Side-chain edits in a minibinder against a bacterial toxin

The target was a bacterial toxin, or possibly one domain of it.

Target sequence: MRFQYDPAKAVSNLRKHGVSFADAEGVFYDPLAIHRLEPDSIDEERFVAVGMGSAGEILVVIYTLRDEEIRIISARHATRHEVKSYEN

Starting binder sequence: QKDEELINKTLRAAKLKALKAKGNEKEKEKIAEEGLKGFEELMEKFKGSKELQKLIKVLMIIFKNFIQ

This is the structural model for those sequences.
């Protein structure tokens, strides 16, 4: 599976959220991951994936598609509510 | 949200079938074809919603990458 991202965004995301984009890529290999269109996206449509990252924690990953490749925009740990939604 | 649930359940079922076929290339090809047909049926079912069609198209690509 092919991924793109802005290296500067990957660095700032790790500093801000403690989540690497390498870990976030794992969500796209999680067969139980849930995907939806991001509400309120105006310019370019973004998608949300909720699933298990490579380090074994549930993440929320914002992404888009570029040339049929996944472009990771941001990643963070799921809240308790989001984890429950994923488990149901 | 029921429509998004159906789309995600379709993806999940296709991914789980693909995992069960691991190591069997002929079965993987069959499951890939069946999964993509399932997504094409969803595209027709939700042809009245550009938002849902965009989600289905994304998930078709994710499934293609998931299976190989």
């Amino acid at each position: 599976m092919r991924f793109q991202y802005d290296p500067a965004k990957a660095v700032s995301n790790l500093r801000k959220h403690g989540v690497s984009f390498a870990d976030a890529e794992g969500v796209f290999y999680d067969p139980l991951a849930i995907h939806r269109l991001e509400p309120d996206s105006i310019d370019e449509e973004r998608f949300v994936a909720v699933g298990m990252g490579s380090a074994g924690e549930i993440l929320v990953v914002i992404y888009t598609l570029r040339d049929e490749e996944i472009r990771i925009i941001s990643a963070r740990h799921a809240t308790r509510h989001e984890v429950k939604s994923y488990e149901n | 949200q029921k429509d998004e649930e159906l789309i995600n359940k379709t993806l999940r079922a296709a991914k789980l079938k693909a995992l069960k076929a691991k190591g069997n290339e002929k079965e993987k090809e069959k499951i890939a074809e069946e999964g993509l047909k399932g997504f094409e049926e969803l595209m027709e079912k939700f042809k009245g919603s550009k938002e849902l069609q965009k989600l289905i198209k994304v998930l078709m690509i994710i499934f293609k990458n998931f299976i190989q």

All structures and outcomes here are computed predictions that have not been tested experimentally.

1. Swapped into the starting design, L59H/I62H sharply impaired predicted binding. Both positions lay on the binder's third helix. H59 still touched target H35, while H62 kept the isoleucine's contacts with target F28 and Y63, reached H35 and I70, and hydrogen-bonded to Y63. Elsewhere, binder K15 and F66 lost interactions. Burying polar rings in this largely aromatic patch may have cost more than the new contacts repaid, although neither edit was tested alone.

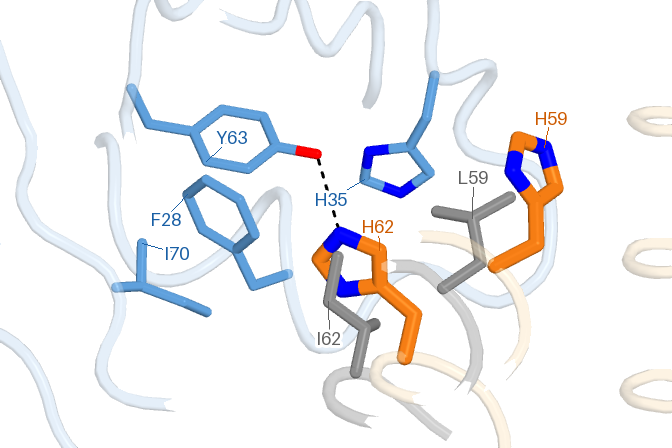
L59H/I62H near target F28, H35, Y63 and I70, with old side chains in gray, new ones in orange and target residues in blue. The close-ups each come from a single predicted structure, whose polar contacts are dashed; the text counts only contacts that most of the models share.

2. Owing to L55K, the modelled complex weakened greatly. The leucine, on the third helix, had nestled against target H35, R36 and F47, whereas lysine only grazed H35 and R36. Binder N8 and V58 also lost some packing. A charged amine was probably a poor replacement for a branched hydrocarbon beside a phenyl ring and an arginine.

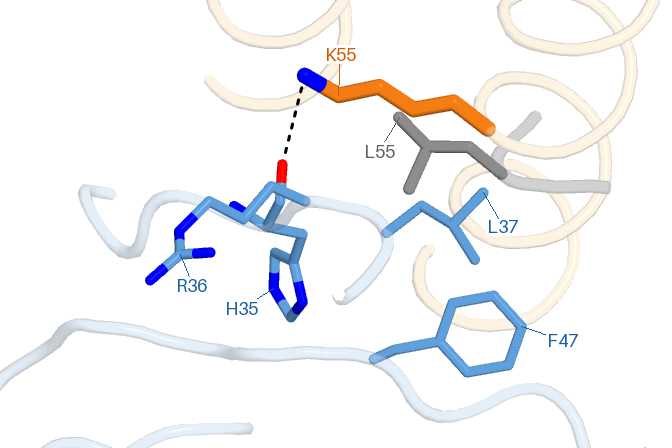
L55K with target H35, R36, L37 and F47.

3. Carrying I61L, the binder formed a weaker predicted interaction than the starting design did. Isoleucine at this third-helix position touched target L65 and E68, but leucine reached only E68, and binder F66 slipped off target Y29. Since the two side chains are isomers, the placement of the branch likely mattered more than hydrophobicity.

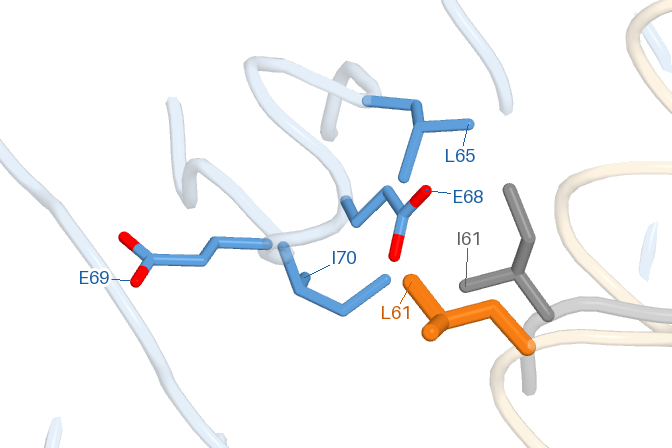
I61L beside target L65, E68, E69 and I70.

4. E51M/L55R appeared highly detrimental to computed binding. On the third helix, E51 had rested against target L37, while methionine found no stable partner. R55 merely brushed target L37 and gave up the leucine's packing against H35, R36 and F47. The result echoed L55K, suggesting that position 55 tolerated positive charge poorly, though E51M may have contributed.

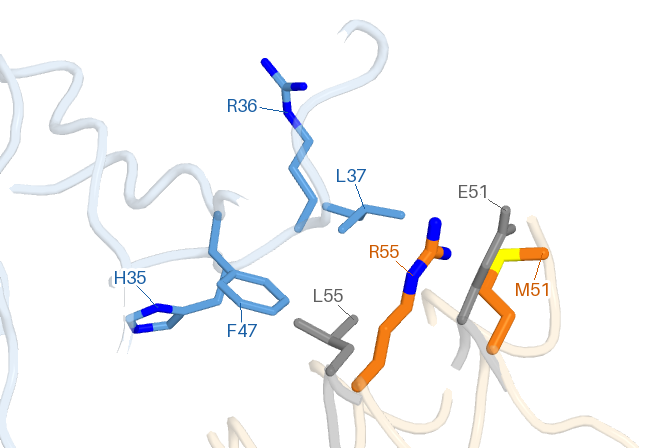
E51M/L55R with target H35, R36, L37 and F47.

5. For the V58F variant, predicted binding deteriorated severely. Valine, midway along the third helix, fitted against target F47, Y63 and L65, and phenylalanine retained only L65. The larger residue thus touched less of the target, probably because its rigid ring could not settle into the available space. The starting design remained the best design so far.

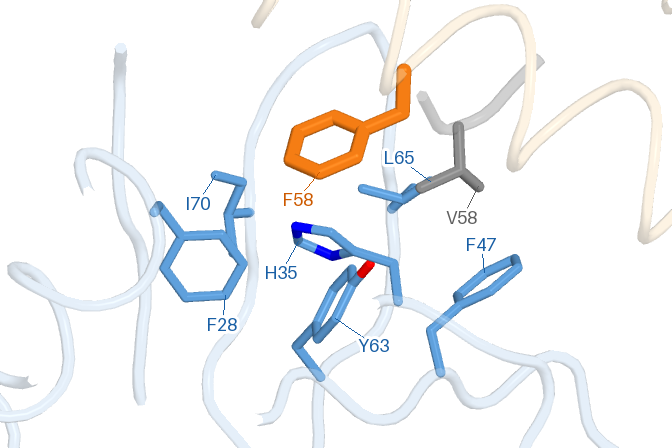
V58F among target F28, H35, F47, Y63, L65 and I70.

6. The calculations indicated that N65Q favored complex formation, and this variant became the best design so far. Near the end of the third helix, asparagine had simply leaned on target M1. Glutamine kept that contact and hydrogen-bonded to the backbone of target R2 and E68, while binder F66 also gained contact with M1. The extra methylene presumably brought the amide within reach of those backbone groups.

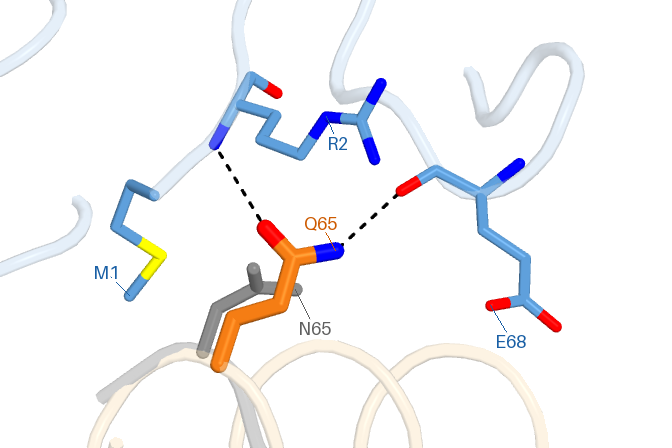
N65Q beside target M1, R2 and E68.

7. Introduced into the best design so far, L11F/K54R left predicted binding essentially unaltered and was not kept. On the first helix, F11 settled against target H35, which leucine had hardly reached. On the third, R54 preserved the lysine's salt bridge to target E45, as expected of another cation. Binder R12 and K15 gained hydrogen bonds to the target backbone, but the added contacts brought no evident net benefit.

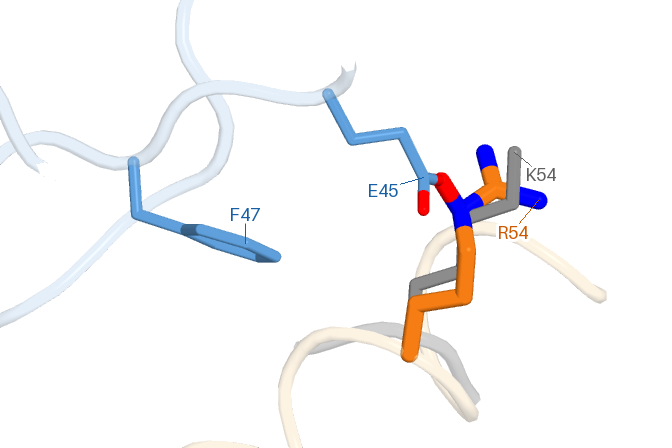
K54R with target E45 and F47.

8. With L59M, the modelled complex weakened. Both leucine and methionine lay against target H35, so the contacts did not explain the difference. One possibility is that the more flexible methionine paid a greater price for being held still.

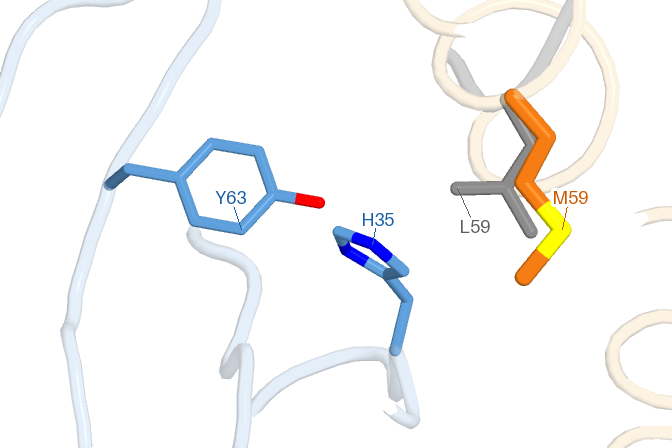
L59M near target H35 and Y63.

9. Carrying K54F, the binder was predicted to hold the target far more weakly than the best design so far. Phenylalanine still touched target E45 and added F47, but the salt bridge to E45 was gone. Given that arginine had been tolerated here alongside L11F, positive charge seemed more valuable at this position than extra nonpolar surface.

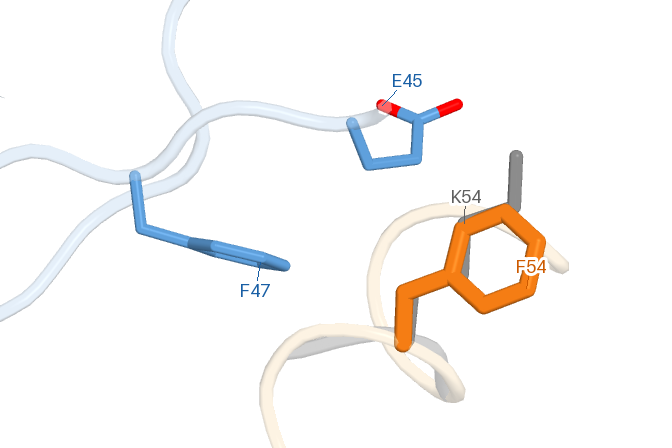
K54F with target E45 and F47.

10. R12A/F66R appeared very damaging to predicted binding. On the first helix, R12 had lain against target L32, whereas alanine only skimmed P31. At the far end of the third helix, R66 kept the contacts with target M1 and Y29 and hydrogen-bonded to the Y29 backbone. Binder K15 lost its bond to target D30, and binder L19 left target P31. Looser first-helix packing, a charge replacing an aromatic ring, or both could have been responsible.

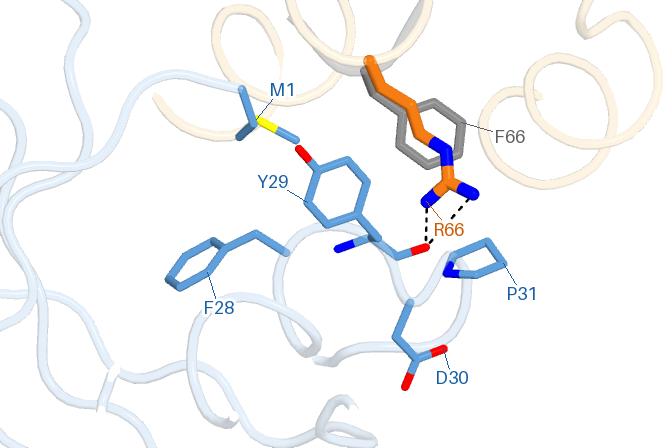
F66R beside target M1, F28, Y29, D30 and P31.

11. For the K15L/V58W variant, computed binding fell steeply. L15, on the first helix, stayed against target P31 but lacked the lysine's hydrogen bond to the D30 backbone. W58 kept the valine's partners, added target I70 and hydrogen-bonded to Y63. However, binder I61 lost target L65, and binder I62 lost target F28 and Y63. In light of V58F, the bulky indole plausibly displaced its neighbors, although its effect was not separated from that of K15L.

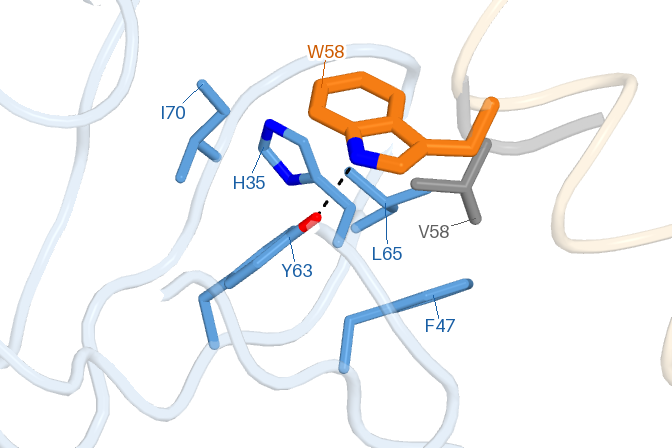
V58W among target H35, F47, Y63, L65 and I70.

12. The calculations indicated that I62T disfavored complex formation. Threonine kept target F28 and picked up M1, but lost Y63. The hydrogen bonds from binder Q65 and K15 to the target backbone also disappeared. As with the earlier histidine, a more polar residue seemed less suited than isoleucine to these aromatic rings.

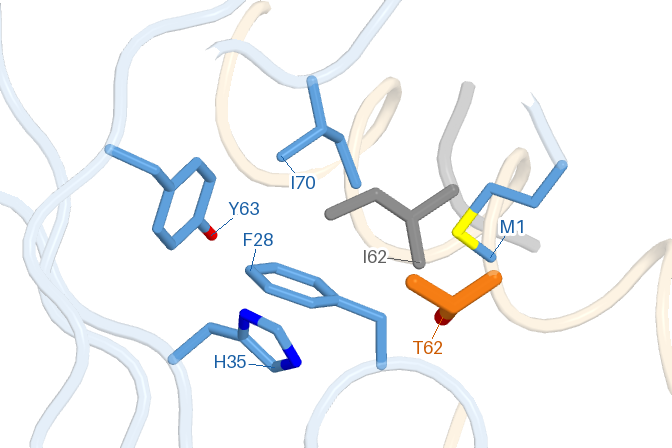
I62T with target M1, F28, H35, Y63 and I70.

13. Swapped into the best design so far, Q1S/V58A boosted predicted binding, and both edits were carried forward with N65Q. Binder residue 1, in the terminal loop, made no lasting target contact in either form. A58 touched only target F47, giving up Y63 and L65, so the contacts alone did not account for the gain. A smaller residue may have let the helix sit more comfortably, consistent with the phenylalanine and tryptophan variants, but V58A was never tested alone.

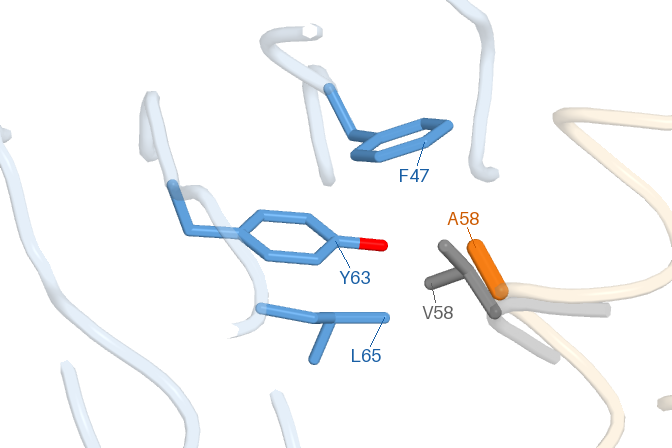
V58A near target F47, Y63 and L65.

14. With G38A, the modelled complex stayed about as stable as before, and the edit was dropped. The position lay on the second helix, where neither residue engaged the target. Alanine generally favors a helix more than glycine does, but any such benefit did not show in the outcome.

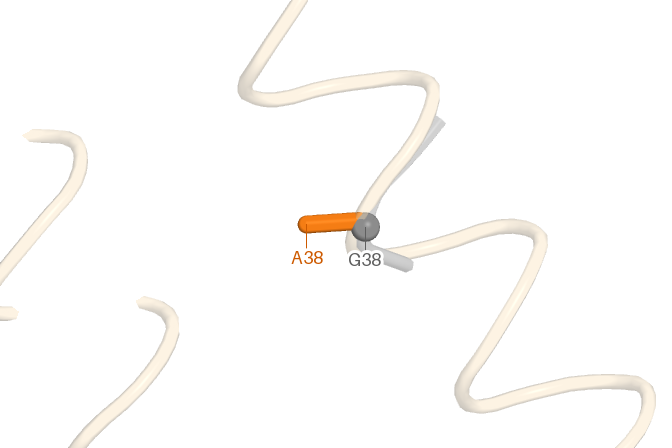
G38A, with no target residue close enough to be drawn.

15. Carrying N8H, the binder made a much weaker predicted interaction than the best design so far. Like asparagine, histidine at this first-helix position lay against target I34 and H35 and hydrogen-bonded to the H35 backbone. The contacts therefore left the loss unexplained, though the larger ring may have maintained them only with some strain.

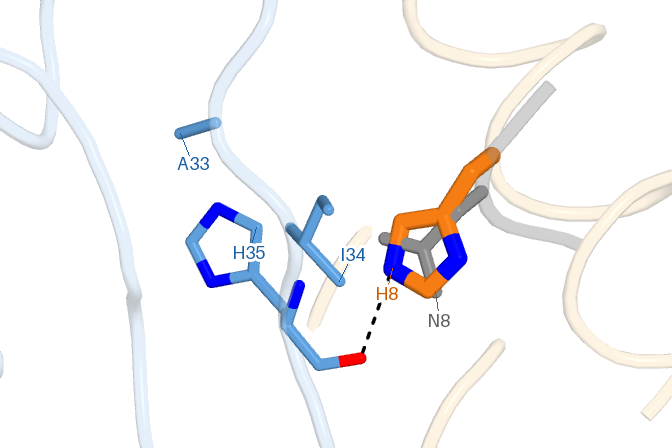
N8H beside target A33, I34 and H35.

16. Q65F appeared detrimental to modelled binding. Phenylalanine rested against target M1 and E68, but could not reproduce the glutamine's hydrogen bonds to the backbone of R2 and E68. This supported the idea that N65Q had helped through a well-placed amide rather than through size alone.

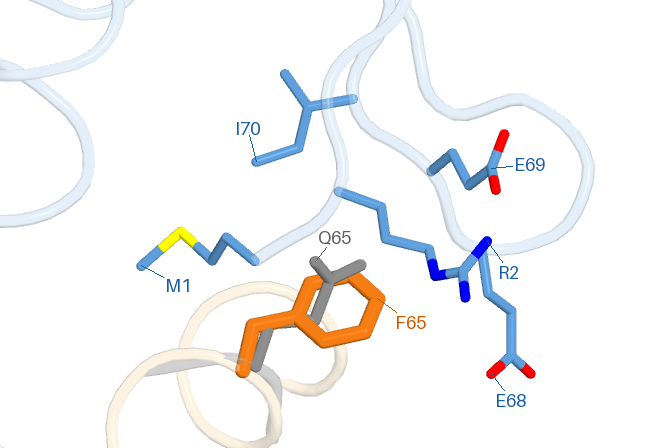
Q65F with target M1, R2, E68, E69 and I70.

17. For the K15M variant, predicted binding improved, and the edit was kept. Methionine gave up the lysine's hydrogen bond to the target D30 backbone, held on to P31 and reached Y29. Binder R12 gained contact with target P31 as binder L19 lost it. A long, uncharged side chain probably suited this tyrosine and proline surface better. Leucine had not reached target Y29, although it was tried only alongside V58W.

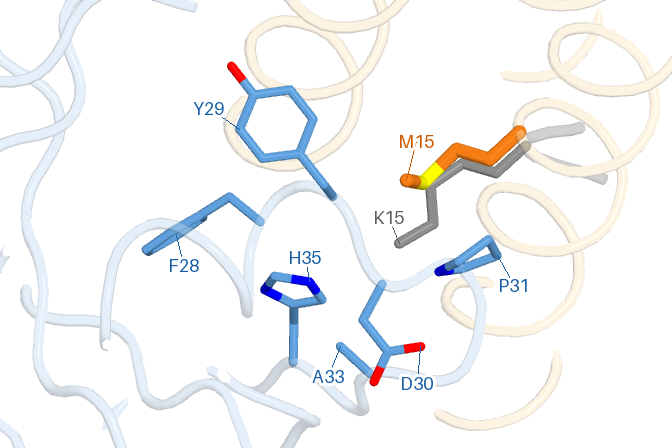
K15M among target F28, Y29, D30, P31, A33 and H35.

The best design overall carried Q1S/K15M/V58A/N65Q. It was predicted to bind far better than the starting design, and its interface was modelled with confidence.

Final binder sequence: SKDEELINKTLRAAMLKALKAKGNEKEKEKIAEEGLKGFEELMEKFKGSKELQKLIKALMIIFKQFIQ

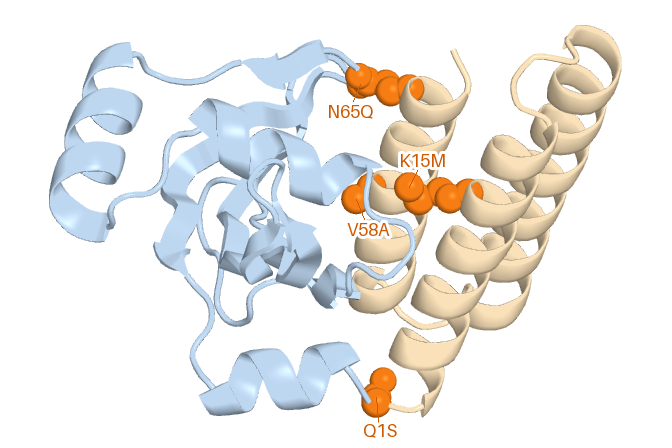
The whole final complex, with the target in pale blue, the binder in pale orange and side chains that differ from the start as orange spheres.

The predictions favored a binder whose third helix presented a closely fitted nonpolar face: L55 against target H35, R36 and F47, L59 against target H35, I61 against target L65 and E68, and I62 against target F28 and Y63. Designs fared best with a small residue at position 58 and with F66 retained beside target M1 and Y29, though the evidence for alanine and for F66 came from paired edits. Flanking that face, the predictions favored a positive charge at position 54 for target E45 and a glutamine at 65 to reach the target backbone. On the first helix, they preferred asparagine at 8, bonded to the target H35 backbone, and methionine at 15, against target Y29 and P31.

The predictions disfavored designs with positive charge at binder position 55, polar residues at 62, large aromatics at 58, or phenylalanine in place of the polar interactions at 54 and 65. Even the conservative I61L and L59M reduced predicted binding, so fit and chemical match were better guides against this target than added contacts.